# Reading a minibinder interface on very-long-chain 3-oxoacyl-CoA reductase

The target is very-long-chain 3-oxoacyl-CoA reductase from Pentapetalae, possibly a single domain of it: MWFICWKGPSGFSASSTAQQVTHGIDGTSLTAIITGASSGLGLETTRILAFRGVHVVMAVRNVKNCIDIKESILKEIPAAKIDVFELDLSSLASVRKFAADFNSSGLPLNILINNAGLMATPFMLSQDNIELQFATNHLGHFLLTNLLLETMKKL

The starting minibinder has 92 residues: HHHDRLDVKIRPVRGGGVVVEVASNNNPRSAILVPLVAFLALAAVVNRRYLSRPRRSLRRSLRRLRRRARDDPRLRRFVRDMREVVDDRYAS

A model of the two together, with the target as the first chain:
């Protein structure tokens, strides 16, 4: 297990820099699940992985909104392989259903990105609600990872 | 002074896959770094030796990108900025 930590002012040059850094990496045989994929870091991760041929499963709470986002990505990247599955990390029943549906799909799983959290939340109602949301998402990601581990090990 | 923070934890799984955990207080402008780190981790999935020492492996990958980026000013700028990140210059 290893870590990469970024601290300091955000240095960035848009999607063109991300495309240049990933140049020559062919992901066409790979499948990724990304939680929180409809906005922020999850959306940008989806776009870059899809650009490099990765089959991305966008795991999101609002499927209807995310289908619109998928269609927008497909206009930019017509060859992209994107699926949208419903996932509510605050509902362990939803996590179990998502994992069961994915495991029964027969798709491989090379990359699991546990990204959903409070980092893109437009509302901060109270500190107690924020701490509960972080704890719930952490528990949801823990269960999700454990339910997907056997599929990931079959590679 | 800490303005933005992005923590990426990459955990290898037996069979060659990776689990990536993201913890961030970043605004959307920092979103580019996670895709780039995830894709470098993907390259490391193909070659497992990159996963045993993630900071050293990332430094090695950035050196290789610098050599390929000799004639590309956007890649040179990215490598410079990312080397500052990897070197942990900003004290917490």
């Amino acid at each position: 297990m290893w870590f990469i930590c970024w601290k300091g002012p955000s240095g960035f040059s848009a999607s063109s820099t991300a495309q240049q850094v990933t140049h020559g990496i062919d992901g066409t045989s790979l499948t990724a699940i990304i939680t929180g994929a409809s906005s922020g870091l999850g959306l940008e991760t989806t776009r870059i992985l899809a650009f490099r041929g990765v089959h991305v499963v966008m795991a999101v709470r609002n499927v209807k909104n995310c289908i619109d986002i998928k269609e927008s990505i497909l206009k930019e990247i017509p060859a992209a392989k994107i699926d949208v599955f419903e996932l509510d990390l605050s509902s362990l029943a939803s996590v179990r259903k998502f994992a069961a549906d994915f495991n029964s799909s027969g798709l491989p799983l090379n990359i699991l990105i546990n990204n959903a959290g409070l980092m893109a939340t437009p509302f901060m109602l109270s500190q107690d609600n924020i701490e509960l949301q972080f704890a719930t998402n952490h528990l949801g990601h823990f269960l999700l990872t454990n339910l997907l581990l056997e599929t990931m090990k079959k590679l | 002074h800490h303005h933005d923070r992005l923590d990426v934890k990459i955990r290898p799984v037996r069979g060659g896959g990776v689990v990536v955990e993201v913890a961030s207080n970043n605004n959307p402008r920092s979103a580019i770094l996670v895709p780039l780190v995830a894709f470098l981790a993907l390259a490391a999935v193909v070659n497992r030796r990159y996963l045993s020492r993630p900071r050293r492996s990332l430094r090695r990958s950035l050196r290789r990108l610098r050599r390929r980026a000799r004639d590309d000013p956007r890649l040179r700028r990215f490598v410079r900025d990312m080397r500052e990140v990897v070197d942990d210059r900003y004290a917490s």

The site offers both strand edges and helical surfaces. The binder's first strand pairs with target W2 to W6, and its second with target N110 to N114. Its helices meet nonpolar target residues such as V21, I25 and L41.

All structures and binding effects here are computed estimates, untested by experiment. Each candidate is built on the best design so far, called the reference, and compared with it.

## G15Y and P54Q

Is predicted binding worse or better with G15Y and P54Q? Far worse. Binder G15, in a loop, lies at the fringe of target M152, K153 and L155, while P54 in the third helix rests on target W2. The candidate cannot be placed reliably on the target, so no new contacts tell us which swap is responsible.

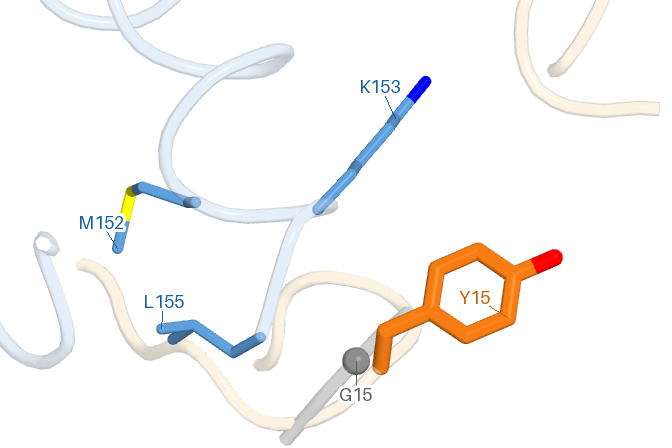
G15Y beside target M152, K153 and L155, with the old side chain gray, the new one orange and target residues blue. Dashes in these pictures mark polar contacts in a single prediction; the text follows the consensus of the predictions, so the two can differ.

## N26M

Does N26M reduce the binder's hold on the target? No, the predicted hold is about the same. This loop asparagine only grazes target M119, and methionine finds no lasting partner. The pose shifts, with other binder residues taking over contacts to target W2 and Q20. The starting design remains the reference.

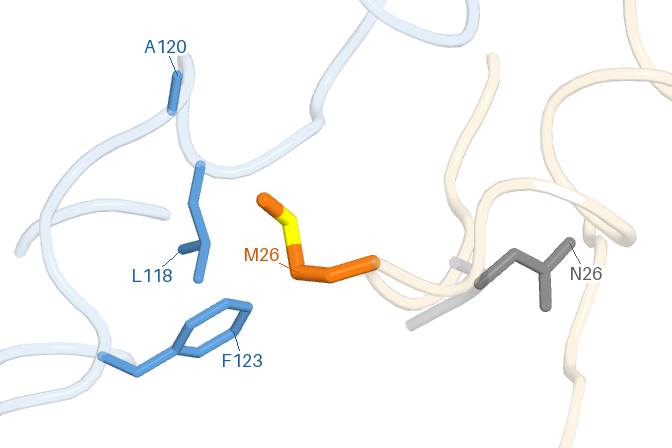
N26M with target L118, A120 and F123.

## F39L and V85L

Relative to the reference, is the candidate with F39L and V85L tighter or looser? Neither; its predicted affinity is comparable. In the first helix, binder position 39 trades target I25 for V21. In the fourth, position 85 trades target W6 for W2. Exchanging one hydrophobic partner for another may roughly balance out, and neither swap is kept.

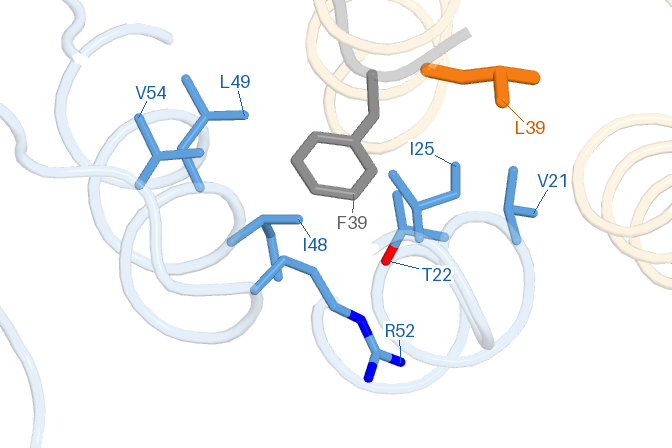
F39L among target residues including V21, I25, I48 and L49.

## D4P and R11V

Would you say D4P and R11V make a better or a worse binder? Neither; it is predicted to stay comparable. Binder D4, in a loop, hydrogen-bonds to target G8 and S10, and R11 in the first strand leans on target M1. Neither replacement keeps a steady contact, and as the pose shifts, binder L6 and V8 lose backbone hydrogen bonds. The contacts do not explain why this costs so little. The reference stands.

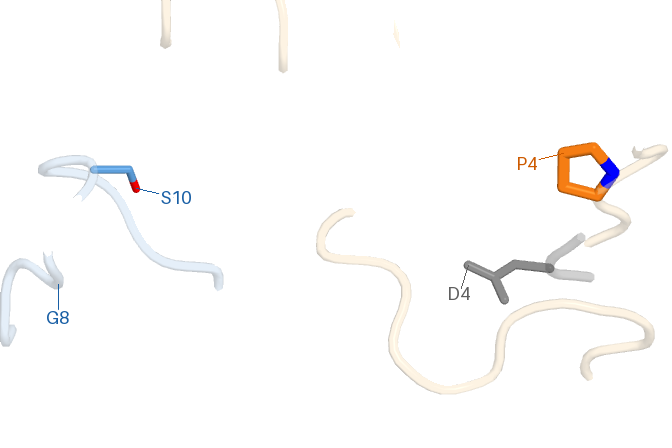
D4P with target G8 and S10.

## D7K and V37D

Is modeled binding worse or better with D7K and V37D? Far worse, and no trustworthy bound arrangement emerges. Binder D7 in the first strand only brushes target I4 and C5, and V37 in the first helix has no regular partner. A carboxylate could unsettle that hydrophobic helix, but the charge reversal at position 7 may also matter.

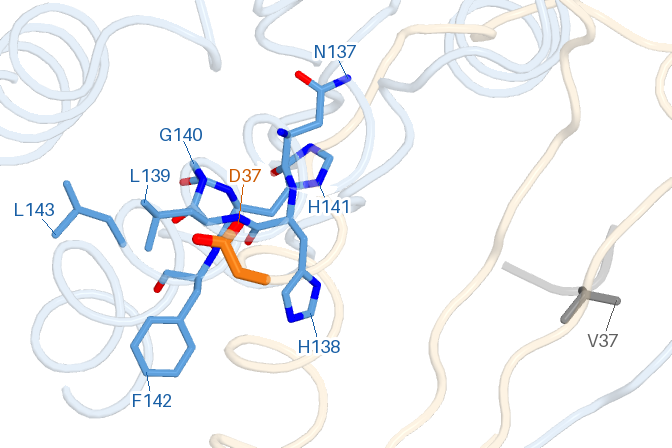
V37D, laid onto the earlier design's pose, with target N137 through L143.

## S61F and D81Y

Do S61F and D81Y loosen the binder's hold? No, the predicted hold becomes firmer. Binder S61 in the third helix has no steady partner, whereas phenylalanine reaches target V21. In the fourth helix, D81 skims target W6 and its replacement makes no lasting contact. Binder L6 also stops resting against W6.

Covering a nonpolar valine with an aromatic ring is a plausible source of the gain, though neither swap is tested alone. Both enter the new reference.

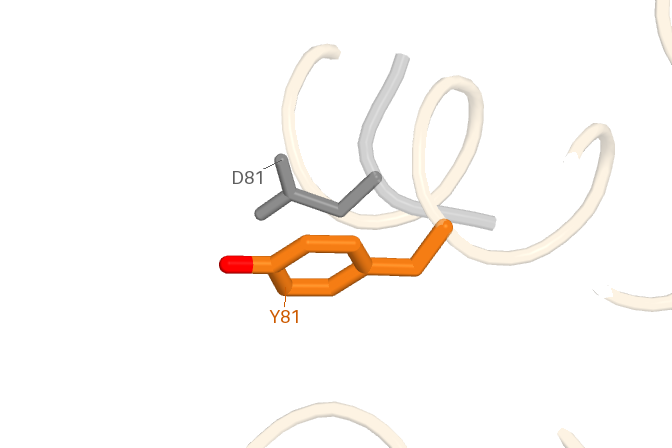
D81Y, with the old binder laid onto the new pose and no target residue near enough to draw.

## L33N and A38L

Is the candidate with L33N and A38L tighter or looser than this reference? Looser, by prediction. Both swaps lie in the first helix. Position 33 exchanges a glancing contact with target L41 for one with W6. Binder A38 sits against target I48, and leucine extends to T22, T45 and L49 as well.

Meanwhile binder F39 and V46 lose target I25, and binder L42 loses target R52. The larger residue may displace its neighbors, although the polar asparagine could share the blame.

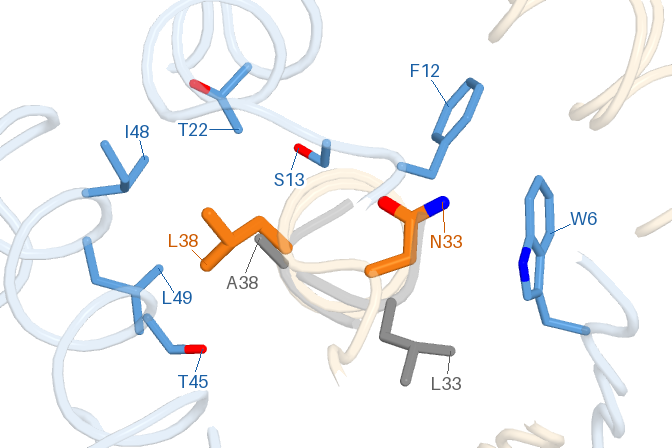
A38L and L33N with target residues including W6, T22, T45, I48 and L49.

## V13I

Can you judge whether V13I makes a better or a worse binder? A worse one, as modeled. Binder V13 in the first strand nestles against target L149, M152 and K153. Isoleucine keeps L149 and M152 but loses K153, which suggests that shape matters here more than added hydrophobic surface.

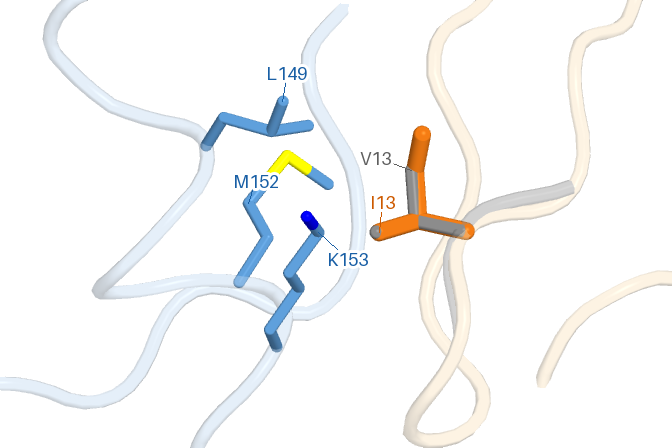
V13I with target L149, M152 and K153.

## V20E and S30Y

Should we expect worse or better binding with V20E and S30Y? Worse, the prediction says. In the second strand, glutamate preserves valine's backbone hydrogen bonds to target L112 and N114 and its contact with I113. In a loop, S30 just reaches target A14, whereas tyrosine lies against target G40 and L41 and hydrogen-bonds to the G40 backbone. The pose also shifts.

Placing a charge against nonpolar I113 may cost more than these contacts return, but the two swaps cannot be separated.

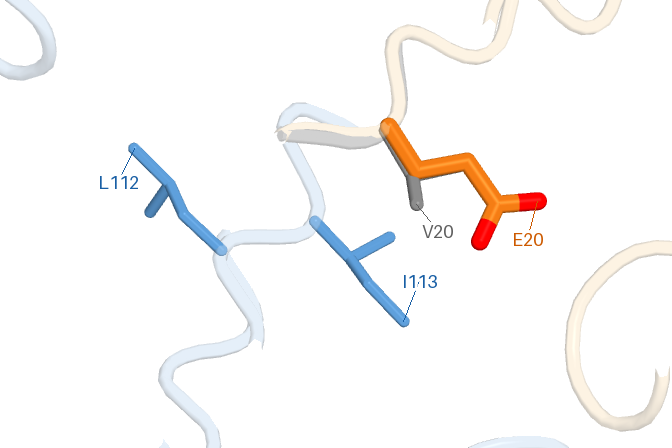
V20E with target L112 and I113.

## G15A

Does G15A weaken the binder's grip? Yes, the predicted grip is weaker. The loop glycine lightly touches target K153 and L155. Alanine presses against both, while binder V46 loses target I25. The loop may need glycine's small size or backbone freedom, a reading that also fits the candidate containing G15Y.

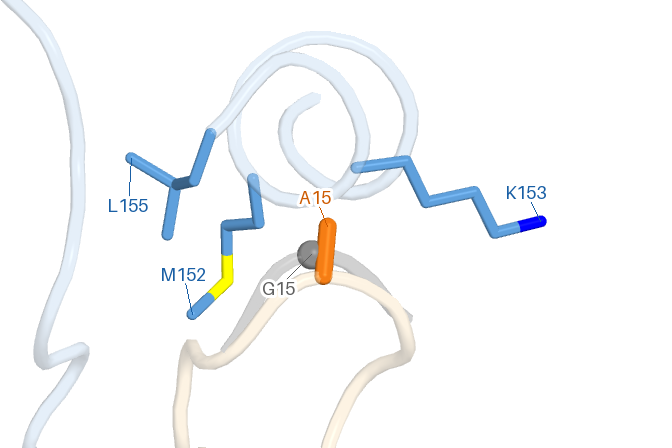
G15A with target M152, K153 and L155.

## D7Y and P35I

Do D7Y and P35I give a tighter or a looser binder than the reference? A looser one, as computed. Binder position 7 has no steady target contact before or after. P35 in the first helix sits on target T17 and A18, and isoleucine adds V21. Other contacts appear, while binder V46 loses target I25. These changes offer no clear explanation.

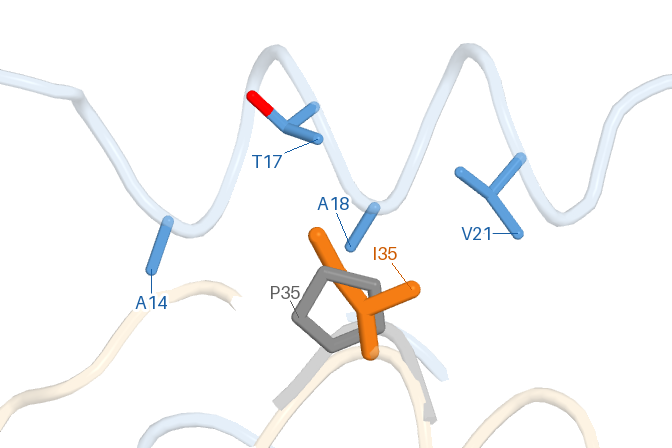
P35I with target A14, T17, A18 and V21.

## A41Q

Does A41Q turn this into a better or a worse binder? The prediction is a worse one. Binder A41 in the first helix fits against target I111, and glutamine meets I113 instead. A long polar side chain probably suits these isoleucines poorly, since their side chains offer its amide no hydrogen bonds.

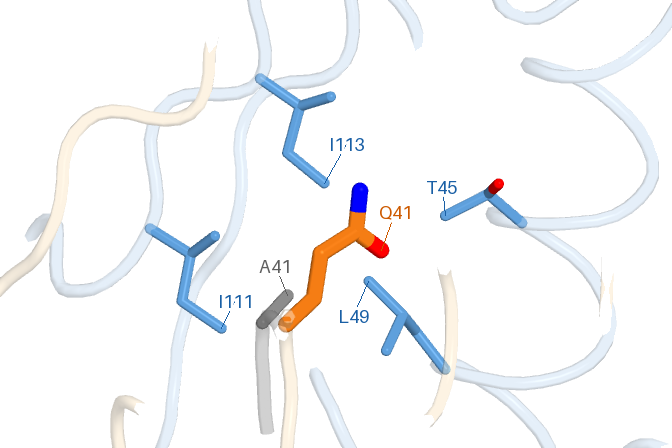
A41Q with target T45, L49, I111 and I113.

## P35V

Is computed binding worse or better with P35V? Worse. Like isoleucine, valine keeps target T17 and A18 and adds V21. Binder V37 loses target L41, though contacts form elsewhere. Because this swap comes alone, it points to proline itself, whose compact, rigid ring may set the local helix shape in a way neither branched residue can.

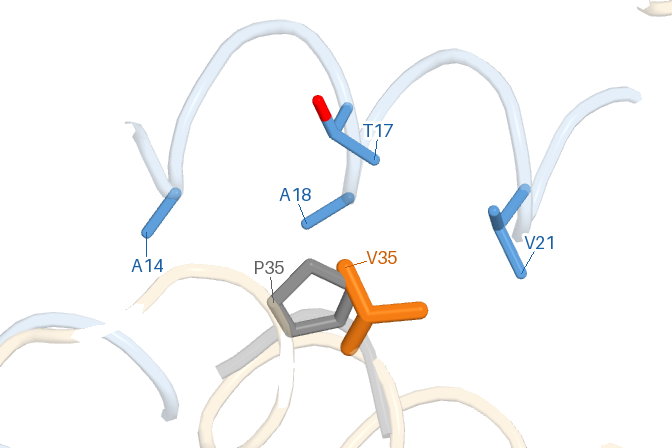
P35V with target A14, T17, A18 and V21.

## R68A

Does R68A reduce how well the binder holds on? No, the modeled hold becomes firmer. Binder R68 in the third helix hydrogen-bonds to the backbone of target Q20, while alanine simply rests against that residue. The pose shifts. Binder R5 meets target W6, binder L6 meets target C5, and binder V8 gains a backbone hydrogen bond to target F3. Binder V37, V46 and L75 lose contacts.

The shorter side chain may let the whole binder settle more favorably. R68A joins S61F and D81Y in the reference.

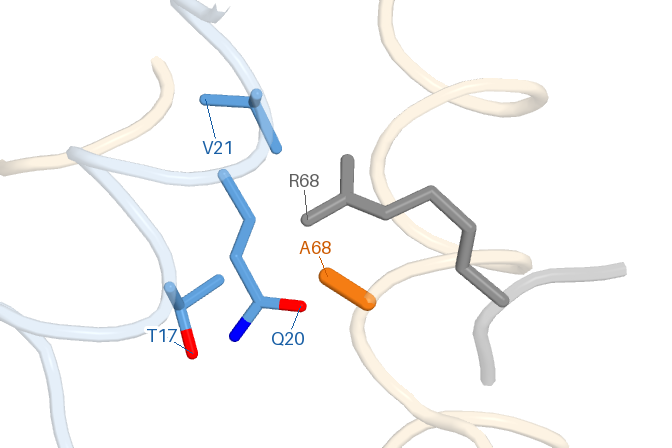
R68A, with the old binder laid onto the new pose, beside target T17, Q20 and V21.

## I32P and V34A

Against this reference, is the candidate with I32P and V34A tighter or looser? It is predicted to be looser. In the first helix, binder I32 covers target P9 and F12, but proline scarcely reaches F12. Binder V34 spans target A14, L41 and E44, and alanine keeps only E44. The pose shifts and the first strand's new contacts disappear. Both swaps give up nonpolar contact, so either could contribute.

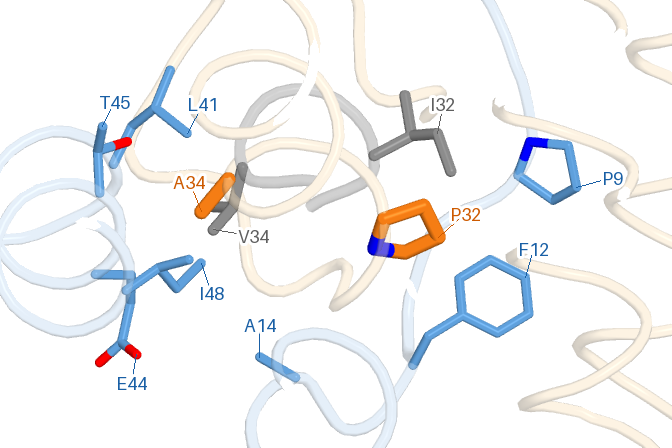
V34A and I32P with target residues including P9, F12, A14, L41 and E44.

## G17A and I32P

Would you expect G17A with I32P to make a better or a worse binder? A worse one, by prediction. Binder G17 in the second strand grazes target N110, M152 and L155, and alanine sits more fully against N110 and M152. Proline keeps target F12 but loses P9, and the first strand's contacts rearrange. Any benefit from alanine is evidently too small to carry the pair.

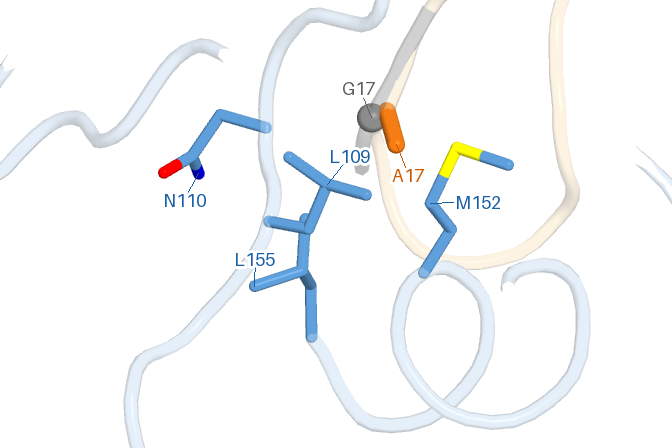
G17A with target L109, N110, M152 and L155.

## I32P

Is predicted binding worse or better with I32P alone? Worse. Proline again retains target F12 and gives up P9, while binder V8 and I10 lose backbone hydrogen bonds to target F3 and M1. This swap is therefore harmful by itself. Isoleucine's reach may help position the target's N-terminal segment, or proline may distort the helix here.

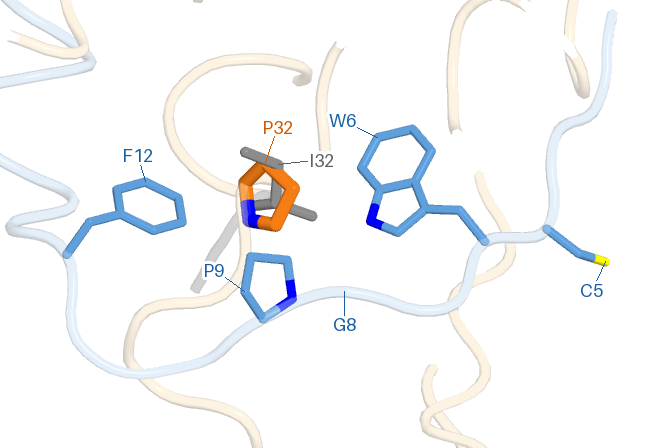
I32P with target C5, W6, G8, P9 and F12.

## R14P and I32P

Do R14P and I32P together reduce the hold? Yes, the computed hold is reduced. Binder R14, in a loop, skims target M152 and K153, and proline settles against K153. Removing a positive charge beside lysine might seem helpful, but position 32 again loses target P9, and binder V8 loses its bond to target F3. I32P could account for the result, leaving the effect of R14P unknown.

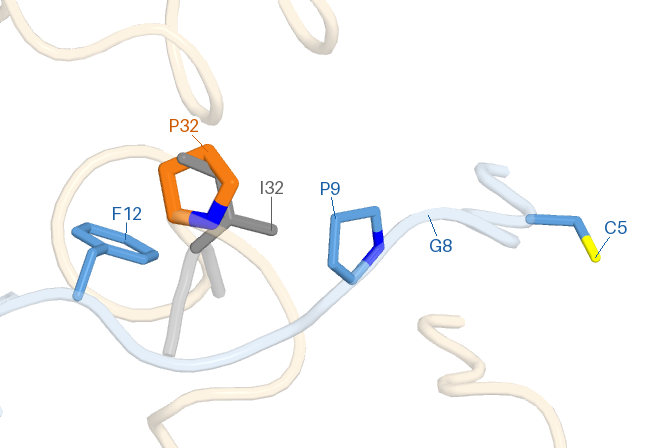
I32P with target C5, G8, P9 and F12.

## The design with S61F, R68A and D81Y

The best design carries S61F, R68A and D81Y. It is predicted to bind far better than the start, and its interface is modeled with confidence.

Its sequence is: HHHDRLDVKIRPVRGGGVVVEVASNNNPRSAILVPLVAFLALAAVVNRRYLSRPRRSLRRFLRRLRRAARDDPRLRRFVRYMREVVDDRYAS

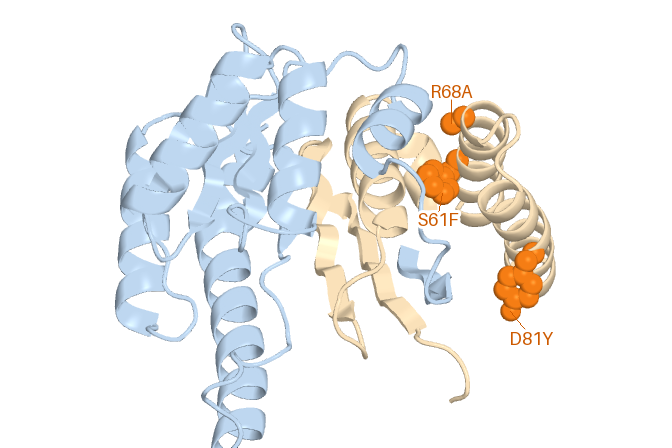
The final complex, with the target pale blue, the binder pale orange and the side chains changed by S61F, R68A and D81Y as orange spheres.

So what does this target want from a binder? The predictions favor strand pairing supported by closely fitted nonpolar side chains. Binder L6, V8 and I10 pair with target C5, F3 and M1, a register shifted from the start. Binder V18, V20 and V22 pair along target N110 to N114. Between these strands, valine is preferred at binder position 13 and glycine at 15.

In the first helix, the favored design puts I32 against target P9 and F12, V34 against target L41, and P35 against target T17 and A18. It keeps small alanines at 38 and 41, while the larger F39 and L42 cover target I25. In the third helix, alanine is favored over arginine at 68, beside target Q20. An aromatic residue at 61 appears to suit target V21, though its benefit is seen only together with D81Y.

The predictions argue against proline at binder position 32, replacing proline at 35 with a branched residue, and added bulk at 13, 15 or 41. Paired swaps also caution, less firmly, against negative charge at 20 or 37. Several candidates gain contacts locally and still fare worse, so judge each side chain by how the whole interface settles around it.